Q: What surface does this antibody Fv cover on its target, the HTH La-type RNA-binding domain of the Drosophila melanogaster La protein homolog?

Target: AGGFTKQERAIIRQVEYYFGDANLNRDKFLREQIGKNEDGWVPLSVLVTFKRLASLSTDLSEIVAALNKSEEGLVEISEDKLSLRRHPERPIPE

Starting Fv: VH: QVQLVQSGAEVKKPGASVKVSCKAFGYTFTDYDIHWVRQAPGQGLEWVGWIDPEDGETNYAQKFQGRVTMTRDTSISTAYMELSRLRSDDTAVYYCARDTGHAWFFGIWGQGTMVTVSS VL: DIQMTQSPSSVSASVGDRVTIACRASESISFFLNWYQQRPGKAPQLLIYAGSFLHSGVPSRFSGSGSGTDFTLTINSLQPEDFATYYCQQTYKDPLTFGGGTKLEIK

In silico complex, binder last:
């Protein structure tokens, strides 16, 4: 069994939406967050204030656990598990 | 430049209504919620509610439910707040503010509209 | 409703001083805390979001910290243009609520 809950799927889908091509083409705020760090890391403490993610979870460890189950390879979790980024091999569209 | 420009000051009598406008410039109006925040003279900030300009969905603080109506006209990128049955304690500067599209961080504010309610 | 309590309500300080303003939420609000600056006669301006992150263009002498219920705004090396009232705001639950404000007067 591939084994993730309905809740985990929803979290993964929402986070991958944020870092997806369509959203990043128009999402000035998130692009600014990405640009604040030379390696593109966005703090989870900022991301959990996003309304749609907050409606699913404000628990950082729950969000990290769900994302660890994603097979898409779009979003990378930092070593300290406090930040996310779009995987460097999946460049942000112009 | 991204900005919000509000209509001019209003003087009203108790029992009347007031409608304040907030015109958006420099961005896609329907992509961001518009919040309304008021400030009575010498007092702090009070959230009134928000409108999603794309579909017109609104959410009002319970205190204003039944007296406030928020609308928009997407053809002119303008949001409106109407407050009815005015009373003297509605005297305040009314601000519109824009969020980030994701989170309620108010980085863009209108200049404010003074509404004075006096007999 | 989530009540936001700021302290102090006012403070007088000199240019160059370090000032700390506290904000306490009546229940946990995670990181859903913003700080605004309001100069006399002007609209509020966003300083800090998500508890500790500087809004674009805000000088680095401003910093925020905290999570849950207890938050602080610190201004290092106070400048004349920092004479203003400061508000915290929670965005965790409707209705969105602000602290009562802290008026900073420069001597």
């Amino acid at each position: 069994a591939g084994g993730f809950t309905k809740q985990e799927r929803a979290i993964i889908r929402q986070v991958e939406y944020y870092f997806g091509d369509a959203n990043l083409n128009r999402d000035k705020f998130l692009r600014e967050q990405i640009g604040k760090n030379e390696d593109g890391w966005v703090p989870l403490s900022v991301l959990v204030t996003f309304k749609r993610l907050a409606s699913l979870s404000t628990d950082l460890s729950e969000i990290v656990a769900a994302l660890n189950k994603s097979e898409e390879g779009l979003v990378e979790i930092s070593e300290d598990k406090l930040s996310l980024r779009r995987h460097p091999e999946r460049p942000i569209p112009e | 430049q991204v900005q919000l420009v509000q209509s001019g000051a209003e003087v009203k009598k108790p029992g009347a209504s007031v409608k304040v406008s907030c015109k958006a410039f420099g961005y896609t109006f329907t992509d961001y919620d518009i919040h309304w925040v008021r400030q009575a003279p010498g007092q702090g900030l009070e959230w009134v509610g928000w409108i999603d300009p794309e579909d017109g969905e609104t959410n009002y603080a319970q205190k204003f439910q039944g007296r406030v109506t928020m609308t928009r006209d997407t053809s002119i990128s303008t949001a409106y707040m109407e407050l009815s049955r005015l009373r003297s304690d509605d005297t305040a500067v009314y601000y519109c503010a824009r969020d980030t599209g994701h989170a309620w961080f108010f980085g863009i504010w209108g200049q404010g509209t003074m509404v004075t309610v006096s007999s | 409703d989530i009540q936001m309590t700021q302290s102090p309500s006012s403070v007088s300080a000199s240019v160059g001083d370090r000032v700390t303003i506290a904000c306490r939420a009546s229940e946990s609000i995670s990181f859903f805390l913003n700080w605004y600056q309001q100069r006399p006669g002007k609209a509020p301006q966003l300083l800090i979001y998500a508890g500790s992150f500087l809004h674009s263009g805000v000088p680095s002498r401003f910093s925020g910290s905290g999570s849950g219920t207890d938050f602080t705004l610190t201004i290092n090396s106070l400048q004349p243009e920092d004479f203003a009232t400061y508000y915290c705001q929670q965005t965790y639950k409707d209705p969105l609520t602000f602290g009562g404000g802290t008026k900073l007067e420069i001597k």

A: It covers a mostly helical patch where hydrophobic side chains lie among polar and charged ones. All structures and outcomes here come from computation, not from measurement. HC and LC mark the binder's heavy and light chains, each numbered sequentially, and residues without a chain label are the target's.

HC Asp33 and HC Asp99 form salt bridges with Lys51, while CDR-H3 lies against Phe29, Thr49 and Phe50. CDR-L1 covers Ser45, Val48 and their neighbours, and CDR-L2 meets Pro43 and Val46.

Q: How does HC H102F with LC F32L/L54W/S56R fare?

A: This mutant scores below the starting design, which remains the running best. In CDR-H3, HC Phe102 reaches Tyr17 and Asn23 but cannot make the histidine's hydrogen bond to Asp27. The smaller LC Leu32 loses Ala54 and Thr58, and LC Trp54 gives up a backbone hydrogen bond to Lys36. The lost polar contacts may matter, but no single mutation can be blamed.

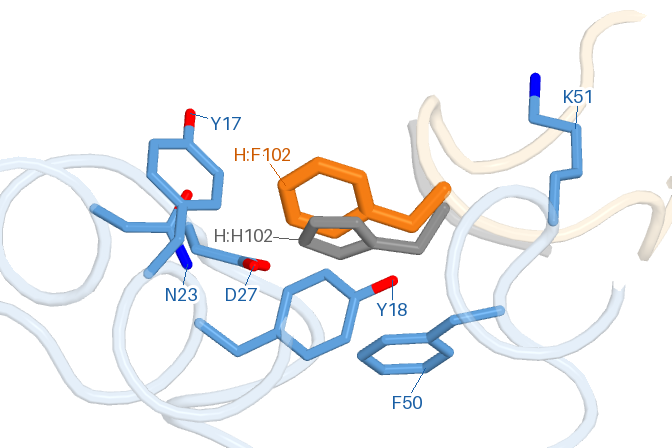
HC H102F, with the old side chain gray, the new one orange, and target Tyr17, Tyr18, Asn23, Asp27, Phe50 and Lys51 blue. Here and below, any dashes link polar atoms that lie close in one sampled model; the text goes by what most predictions agree on, which may be fewer bonds.

Q: What about LC F32N alone?

A: It scores level with the running best. In CDR-L1, LC Phe32 spans Val48, Thr49, Ala54 and Thr58, whereas asparagine keeps only Thr49. LC Tyr92 now rests against Thr58, perhaps making up for part of the missing ring.

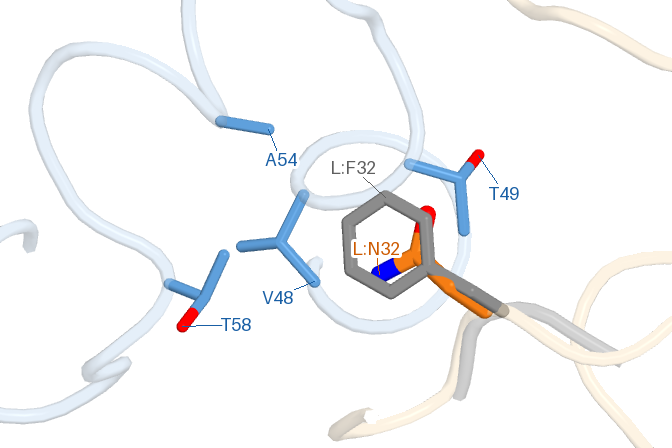
LC F32N beside target Val48, Thr49, Ala54 and Thr58.

Q: What happens with LC A50H?

A: The mutant scores far below the running best. LC Ala50 in CDR-L2 sits against Val46, and with histidine there the complex cannot be modelled reliably. A likely reading is that a space suited to a methyl group cannot take a polar ring.

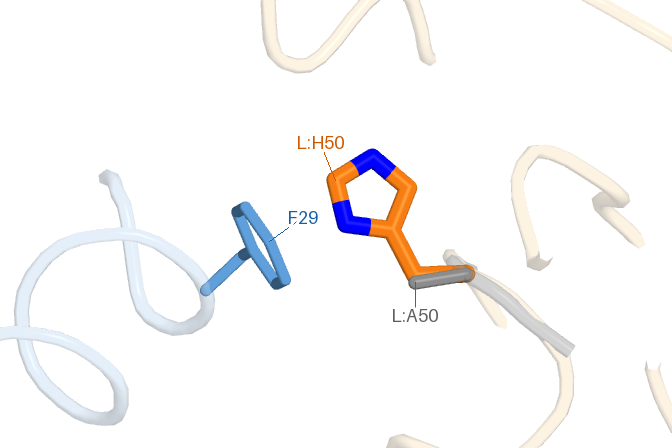
LC A50H near target Phe29, with the old binder laid onto the new pose.

Q: And LC F53H?

A: It scores far above the starting design and becomes the running best. LC His53 in CDR-L2 keeps the phenylalanine's contacts with Pro43 and Val46 and adds a hydrogen bond to Ser45. A flat ring with polar nitrogens appears to suit a hydrophobic spot bordered by a hydroxyl.

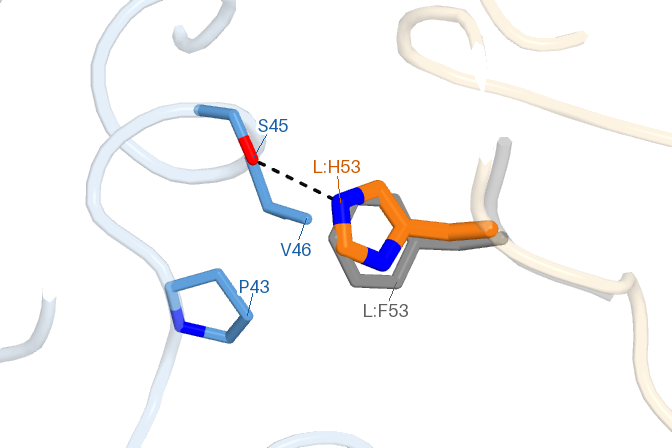
LC F53H with target Pro43, Ser45 and Val46.

Q: Where does HC G101I/F105Y with LC F32H/H53F land?

A: About even with the running best, so it is not kept. HC Ile101 reaches Arg26 and Asp27, where glycine has no steady contact, and HC Tyr105 adds a hydrogen bond to Thr49. LC His32 trades Ala54 and Thr58 for a bond to the Val48 backbone. Restoring LC Phe53 removes the Ser45 bond, so the other mutations may together offset that loss.

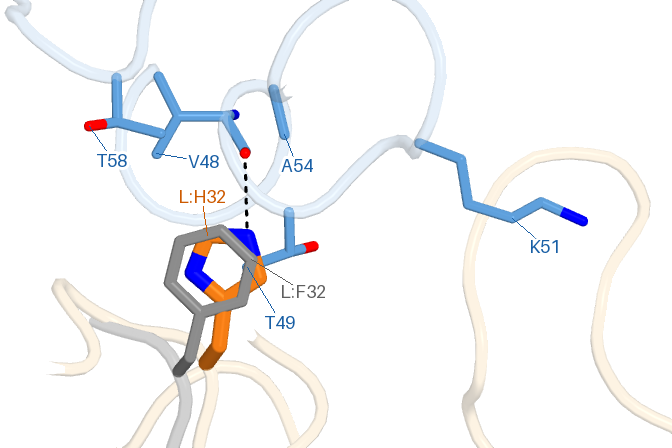
LC F32H among target Val48, Thr49, Lys51, Ala54 and Thr58.

Q: How about HC A103N/W104Y with LC F31D/F32R?

A: That combination scores far below the running best and yields no dependable structure. The original residues provide nonpolar contact: HC Ala103 with Thr49 and Phe50, HC Trp104 with Lys51, and the two LC phenylalanines with a stretch including Ala54 and Leu60. Burying polar or charged groups there could be costly, though the individual effects are unknown.

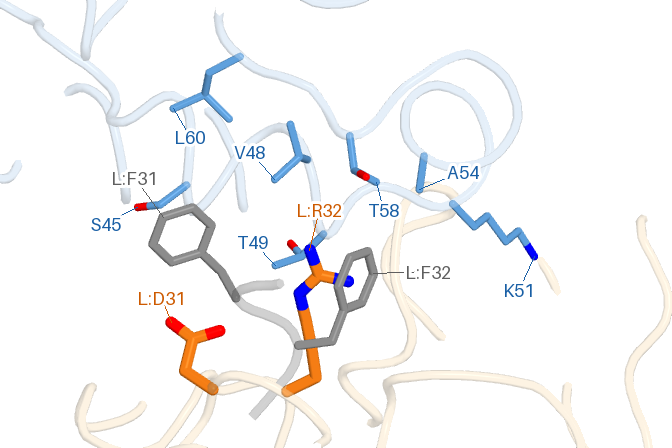
LC F31D/F32R with target Ser45, Val48, Thr49, Ala54, Thr58 and Leu60.

Q: What comes of HC H102L with LC H53W/L54E/Y92Q?

A: It too scores far below the running best, and its placement on the target is uncertain. HC Leu102 cannot offer a side-chain hydrogen bond to Asp27, and LC Trp53 may be too bulky beside Ser45. The mutant also replaces LC Leu54, whose backbone bonds to Lys36, and LC Tyr92, which grazes Thr58, so the cause stays open.

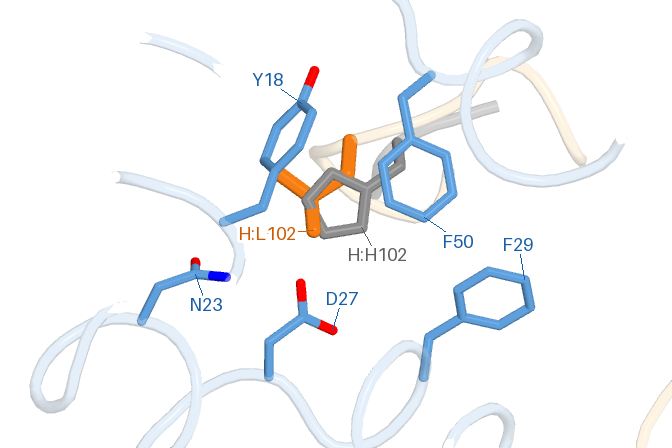
HC H102L with target Tyr18, Asn23, Asp27, Phe29 and Phe50.

Q: What does LC F31Q do?

A: On its own, it puts the score far below the running best. LC Phe31 in CDR-L1 lies against Ser45 and Leu60, while glutamine only brushes Ser45 and Thr49. LC Tyr49 also loses its packing against Gln33, and LC Ala50 against Val46. The ring probably helps seat this part of the light chain in a way a flexible amide cannot.

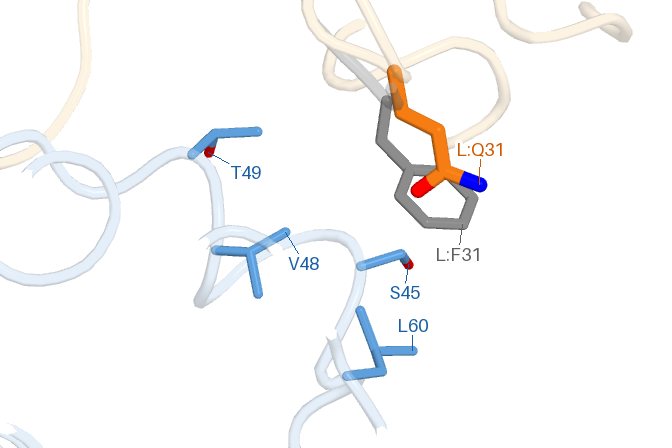
LC F31Q beside target Ser45, Val48, Thr49 and Leu60.

Q: And HC F105V?

A: The score is essentially unchanged. HC Phe105 in CDR-H3 touches Phe29 and Thr49, and the shorter valine makes no lasting contact. Elsewhere, HC Asp31 gains a salt bridge with Arg26 and LC Ser56 a hydrogen bond to Glu32, which may compensate.

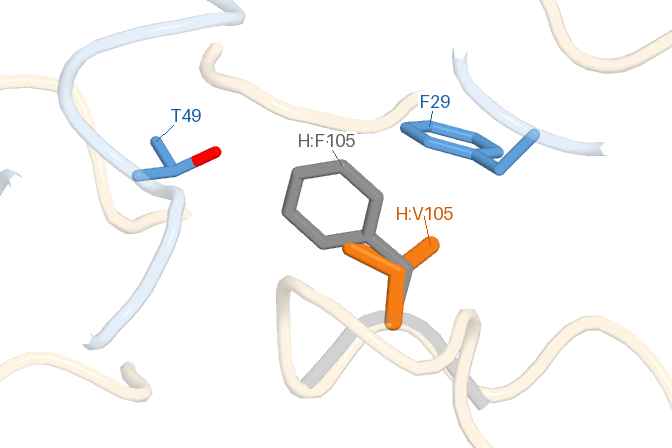
HC F105V with target Phe29 and Thr49.

Q: How does HC A103W compare?

A: It scores far below the running best. HC Ala103 tucks against Thr49 and Phe50, and the tryptophan mutant has no trustworthy pose. Presumably the indole needs more room than exists between CDR-H3 and the target.

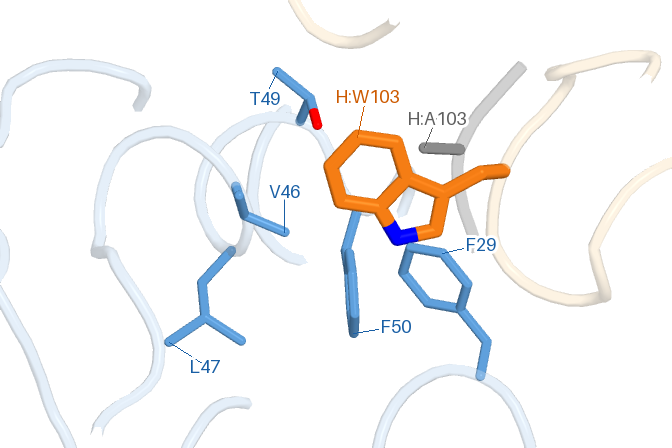
HC A103W among target Phe29, Val46, Leu47, Thr49 and Phe50.

Q: What about LC S30L?

A: This one scores on a par with the running best. LC Ser30 in CDR-L1 only skims Val48 and Thr58, and leucine makes fuller contact with Thr58. Extra packing at this edge seems to add little, and the serine stays.

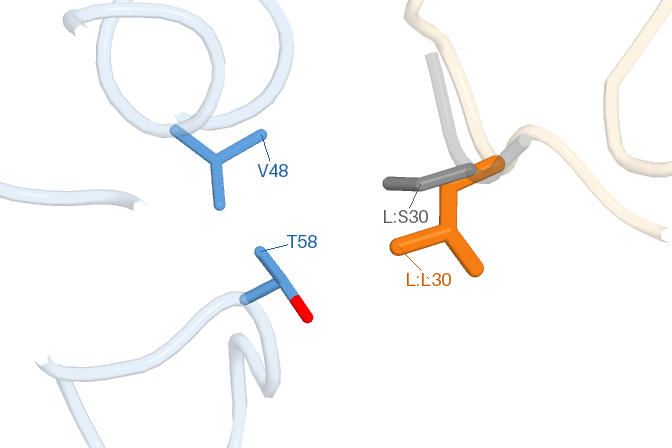
LC S30L near target Val48 and Thr58.

Q: What is the result for HC W104Y/F105I with LC H53N/T91I?

A: The mutant scores far below the running best. LC Asn53 keeps the Ser45 bond and the Val46 contact but loses Pro43, and HC Ile105 hardly reaches Phe29 and Thr49. HC Tyr104 stays on Lys51, while LC Ile91 makes a new contact with Thr49. The Ser45 bond apparently cannot sustain the score by itself, but the drop cannot be assigned to one mutation.

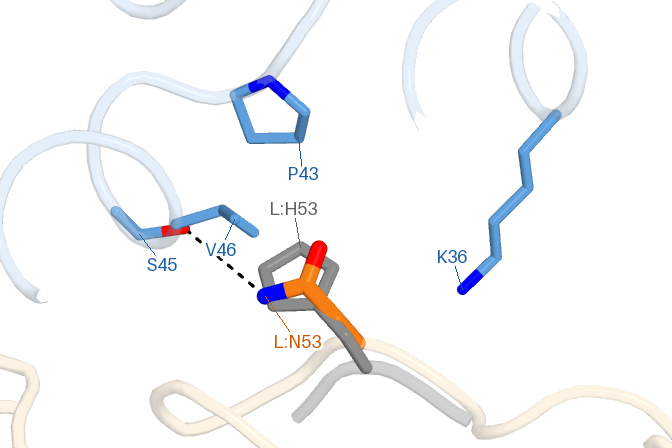
LC H53N with target Lys36, Pro43, Ser45 and Val46.

Q: And HC W104Y by itself?

A: It scores level with the running best and is not kept. Either ring lies against Lys51, as aromatic faces often do with lysine. Packing is lost between HC Ala103 and Phe50 and between LC Tyr49 and Gln33, at no evident cost. This mutation alone therefore does not explain the previous drop.

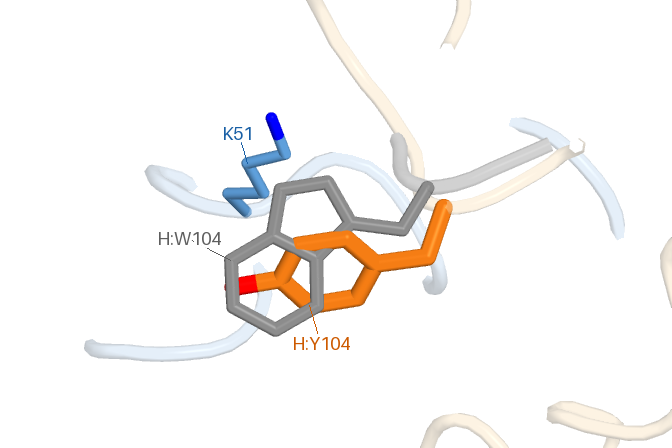
HC W104Y beside target Lys51.

Q: How does LC F32H do alone?

A: It scores neither above nor below the running best to any clear degree. Histidine keeps Thr49, lets go of Ala54 and Thr58, and hydrogen bonds to the Val48 backbone. Together with the asparagine result, this suggests that the position tolerates neutral polar side chains.

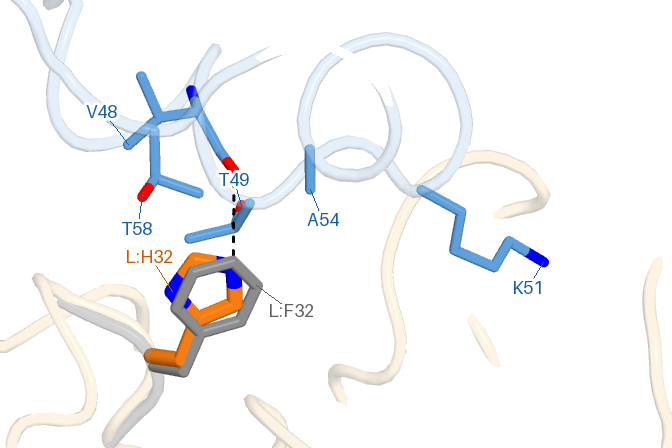
LC F32H with target Val48, Thr49, Lys51, Ala54 and Thr58.

Q: What about HC F105Y alone?

A: Scoring slightly above the running best, it takes over, with LC F53H carried along. The ring still meets Phe29 and Thr49, and the added hydroxyl hydrogen bonds to Thr49 and the Val46 backbone. The small gain plausibly comes from reaching polar partners without giving up packing.

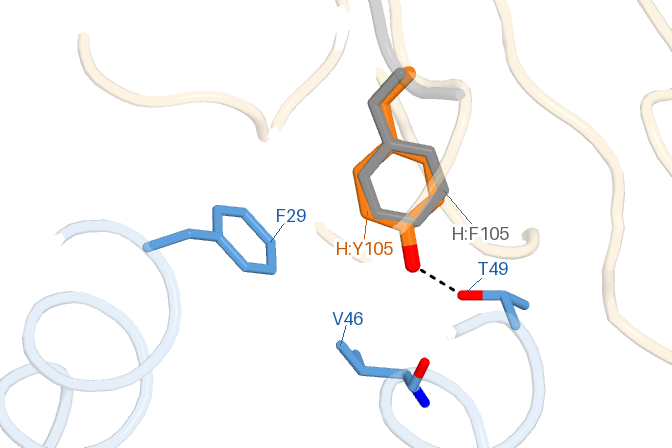
HC F105Y with target Phe29, Val46 and Thr49.

Q: And LC F31Y?

A: It scores about the same as the running best, so phenylalanine stays. Tyrosine keeps Ser45 and Leu60 and adds Val48, consistent with a preference for a ring here. Elsewhere, Lys51 loses its salt bridges with HC Asp33 and HC Asp99 but gains a hydrogen bond from the LC Thr91 backbone. The gains and losses may cancel.

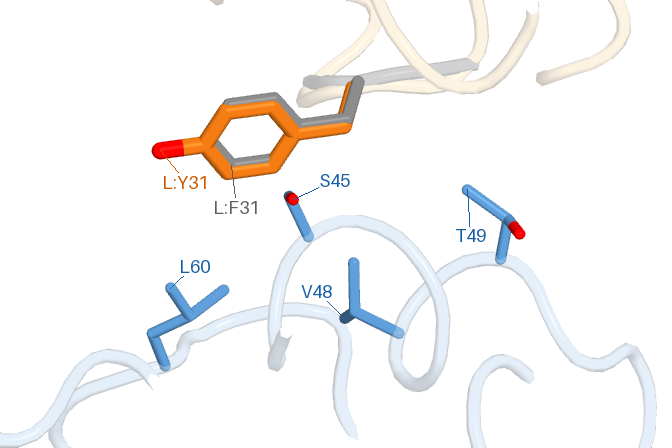
LC F31Y beside target Ser45, Val48, Thr49 and Leu60.

Q: How does HC T100V/H102N/W104Y with LC Y92R fare?

A: It scores slightly above the running best, and all its mutations are kept. HC Asn102 preserves the histidine's hydrogen bonds to Asp27 and the Lys51 backbone, stays on Phe50, and exchanges Tyr18 for Phe29. HC Val100 still meets Phe29, HC Tyr104 still meets Lys51, and LC Arg92, like the tyrosine, only grazes Thr58. The HC Gly101 backbone gains a bond to Lys51, while HC Tyr105 loses its bond to Val46. The contacts do not single out a source for the gain.

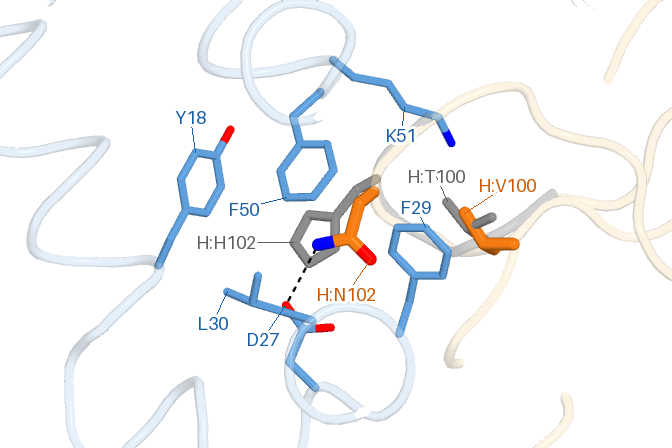
HC T100V/H102N among target Tyr18, Asp27, Phe29, Leu30, Phe50 and Lys51.

Q: Which design is best overall?

A: The one carrying HC T100V/H102N/W104Y/F105Y and LC F53H/Y92R. It scores far above the start, and its interface is predicted with confidence.

Final Fv: VH: QVQLVQSGAEVKKPGASVKVSCKAFGYTFTDYDIHWVRQAPGQGLEWVGWIDPEDGETNYAQKFQGRVTMTRDTSISTAYMELSRLRSDDTAVYYCARDVGNAYYFGIWGQGTMVTVSS VL: DIQMTQSPSSVSASVGDRVTIACRASESISFFLNWYQQRPGKAPQLLIYAGSHLHSGVPSRFSGSGSGTDFTLTINSLQPEDFATYYCQQTRKDPLTFGGGTKLEIK

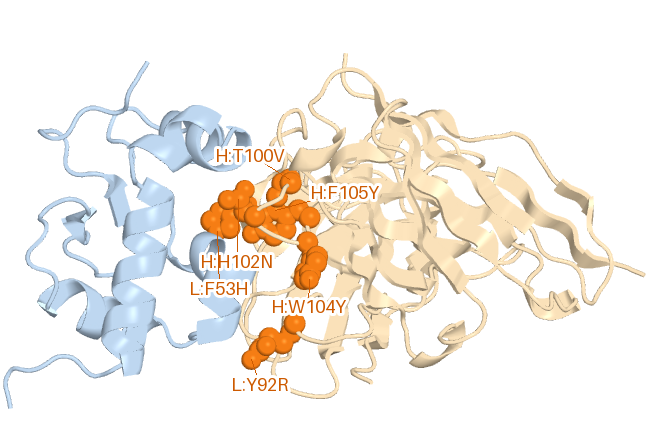
The whole final complex, with the target pale blue, the binder pale orange, and side chains that differ from the start as orange spheres.

Q: What does this target want from a binder?

A: The predictions favor rings that keep their packing while reaching a nearby polar group. The clearest case is LC His53, lying on Pro43 and Val46 and bonding to Ser45; HC Tyr105 adds a smaller gain at Thr49. They also favor an aromatic side chain at LC 31, against Ser45 and Leu60, and small ones at LC 50 and HC 103.

In the best model, Lys51 is held by HC Asp33, HC Asp99 and a ring at HC 104, where tryptophan and tyrosine do equally well. A polar side chain at HC 102 bonds to Asp27, and LC Tyr49 bonds to Gln33 and Lys36. The aspartates and LC Tyr49 are never mutated, and HC 102 never alone, so their importance is inferred mainly from contacts.

There is more freedom at LC 30, which accepts leucine, and LC 32, which accepts asparagine or histidine. For predicted binding, the things to avoid are bulk in place of either alanine, loss of the ring at LC 31 and, less certainly, replacing several nonpolar contacts with polar or charged groups at once.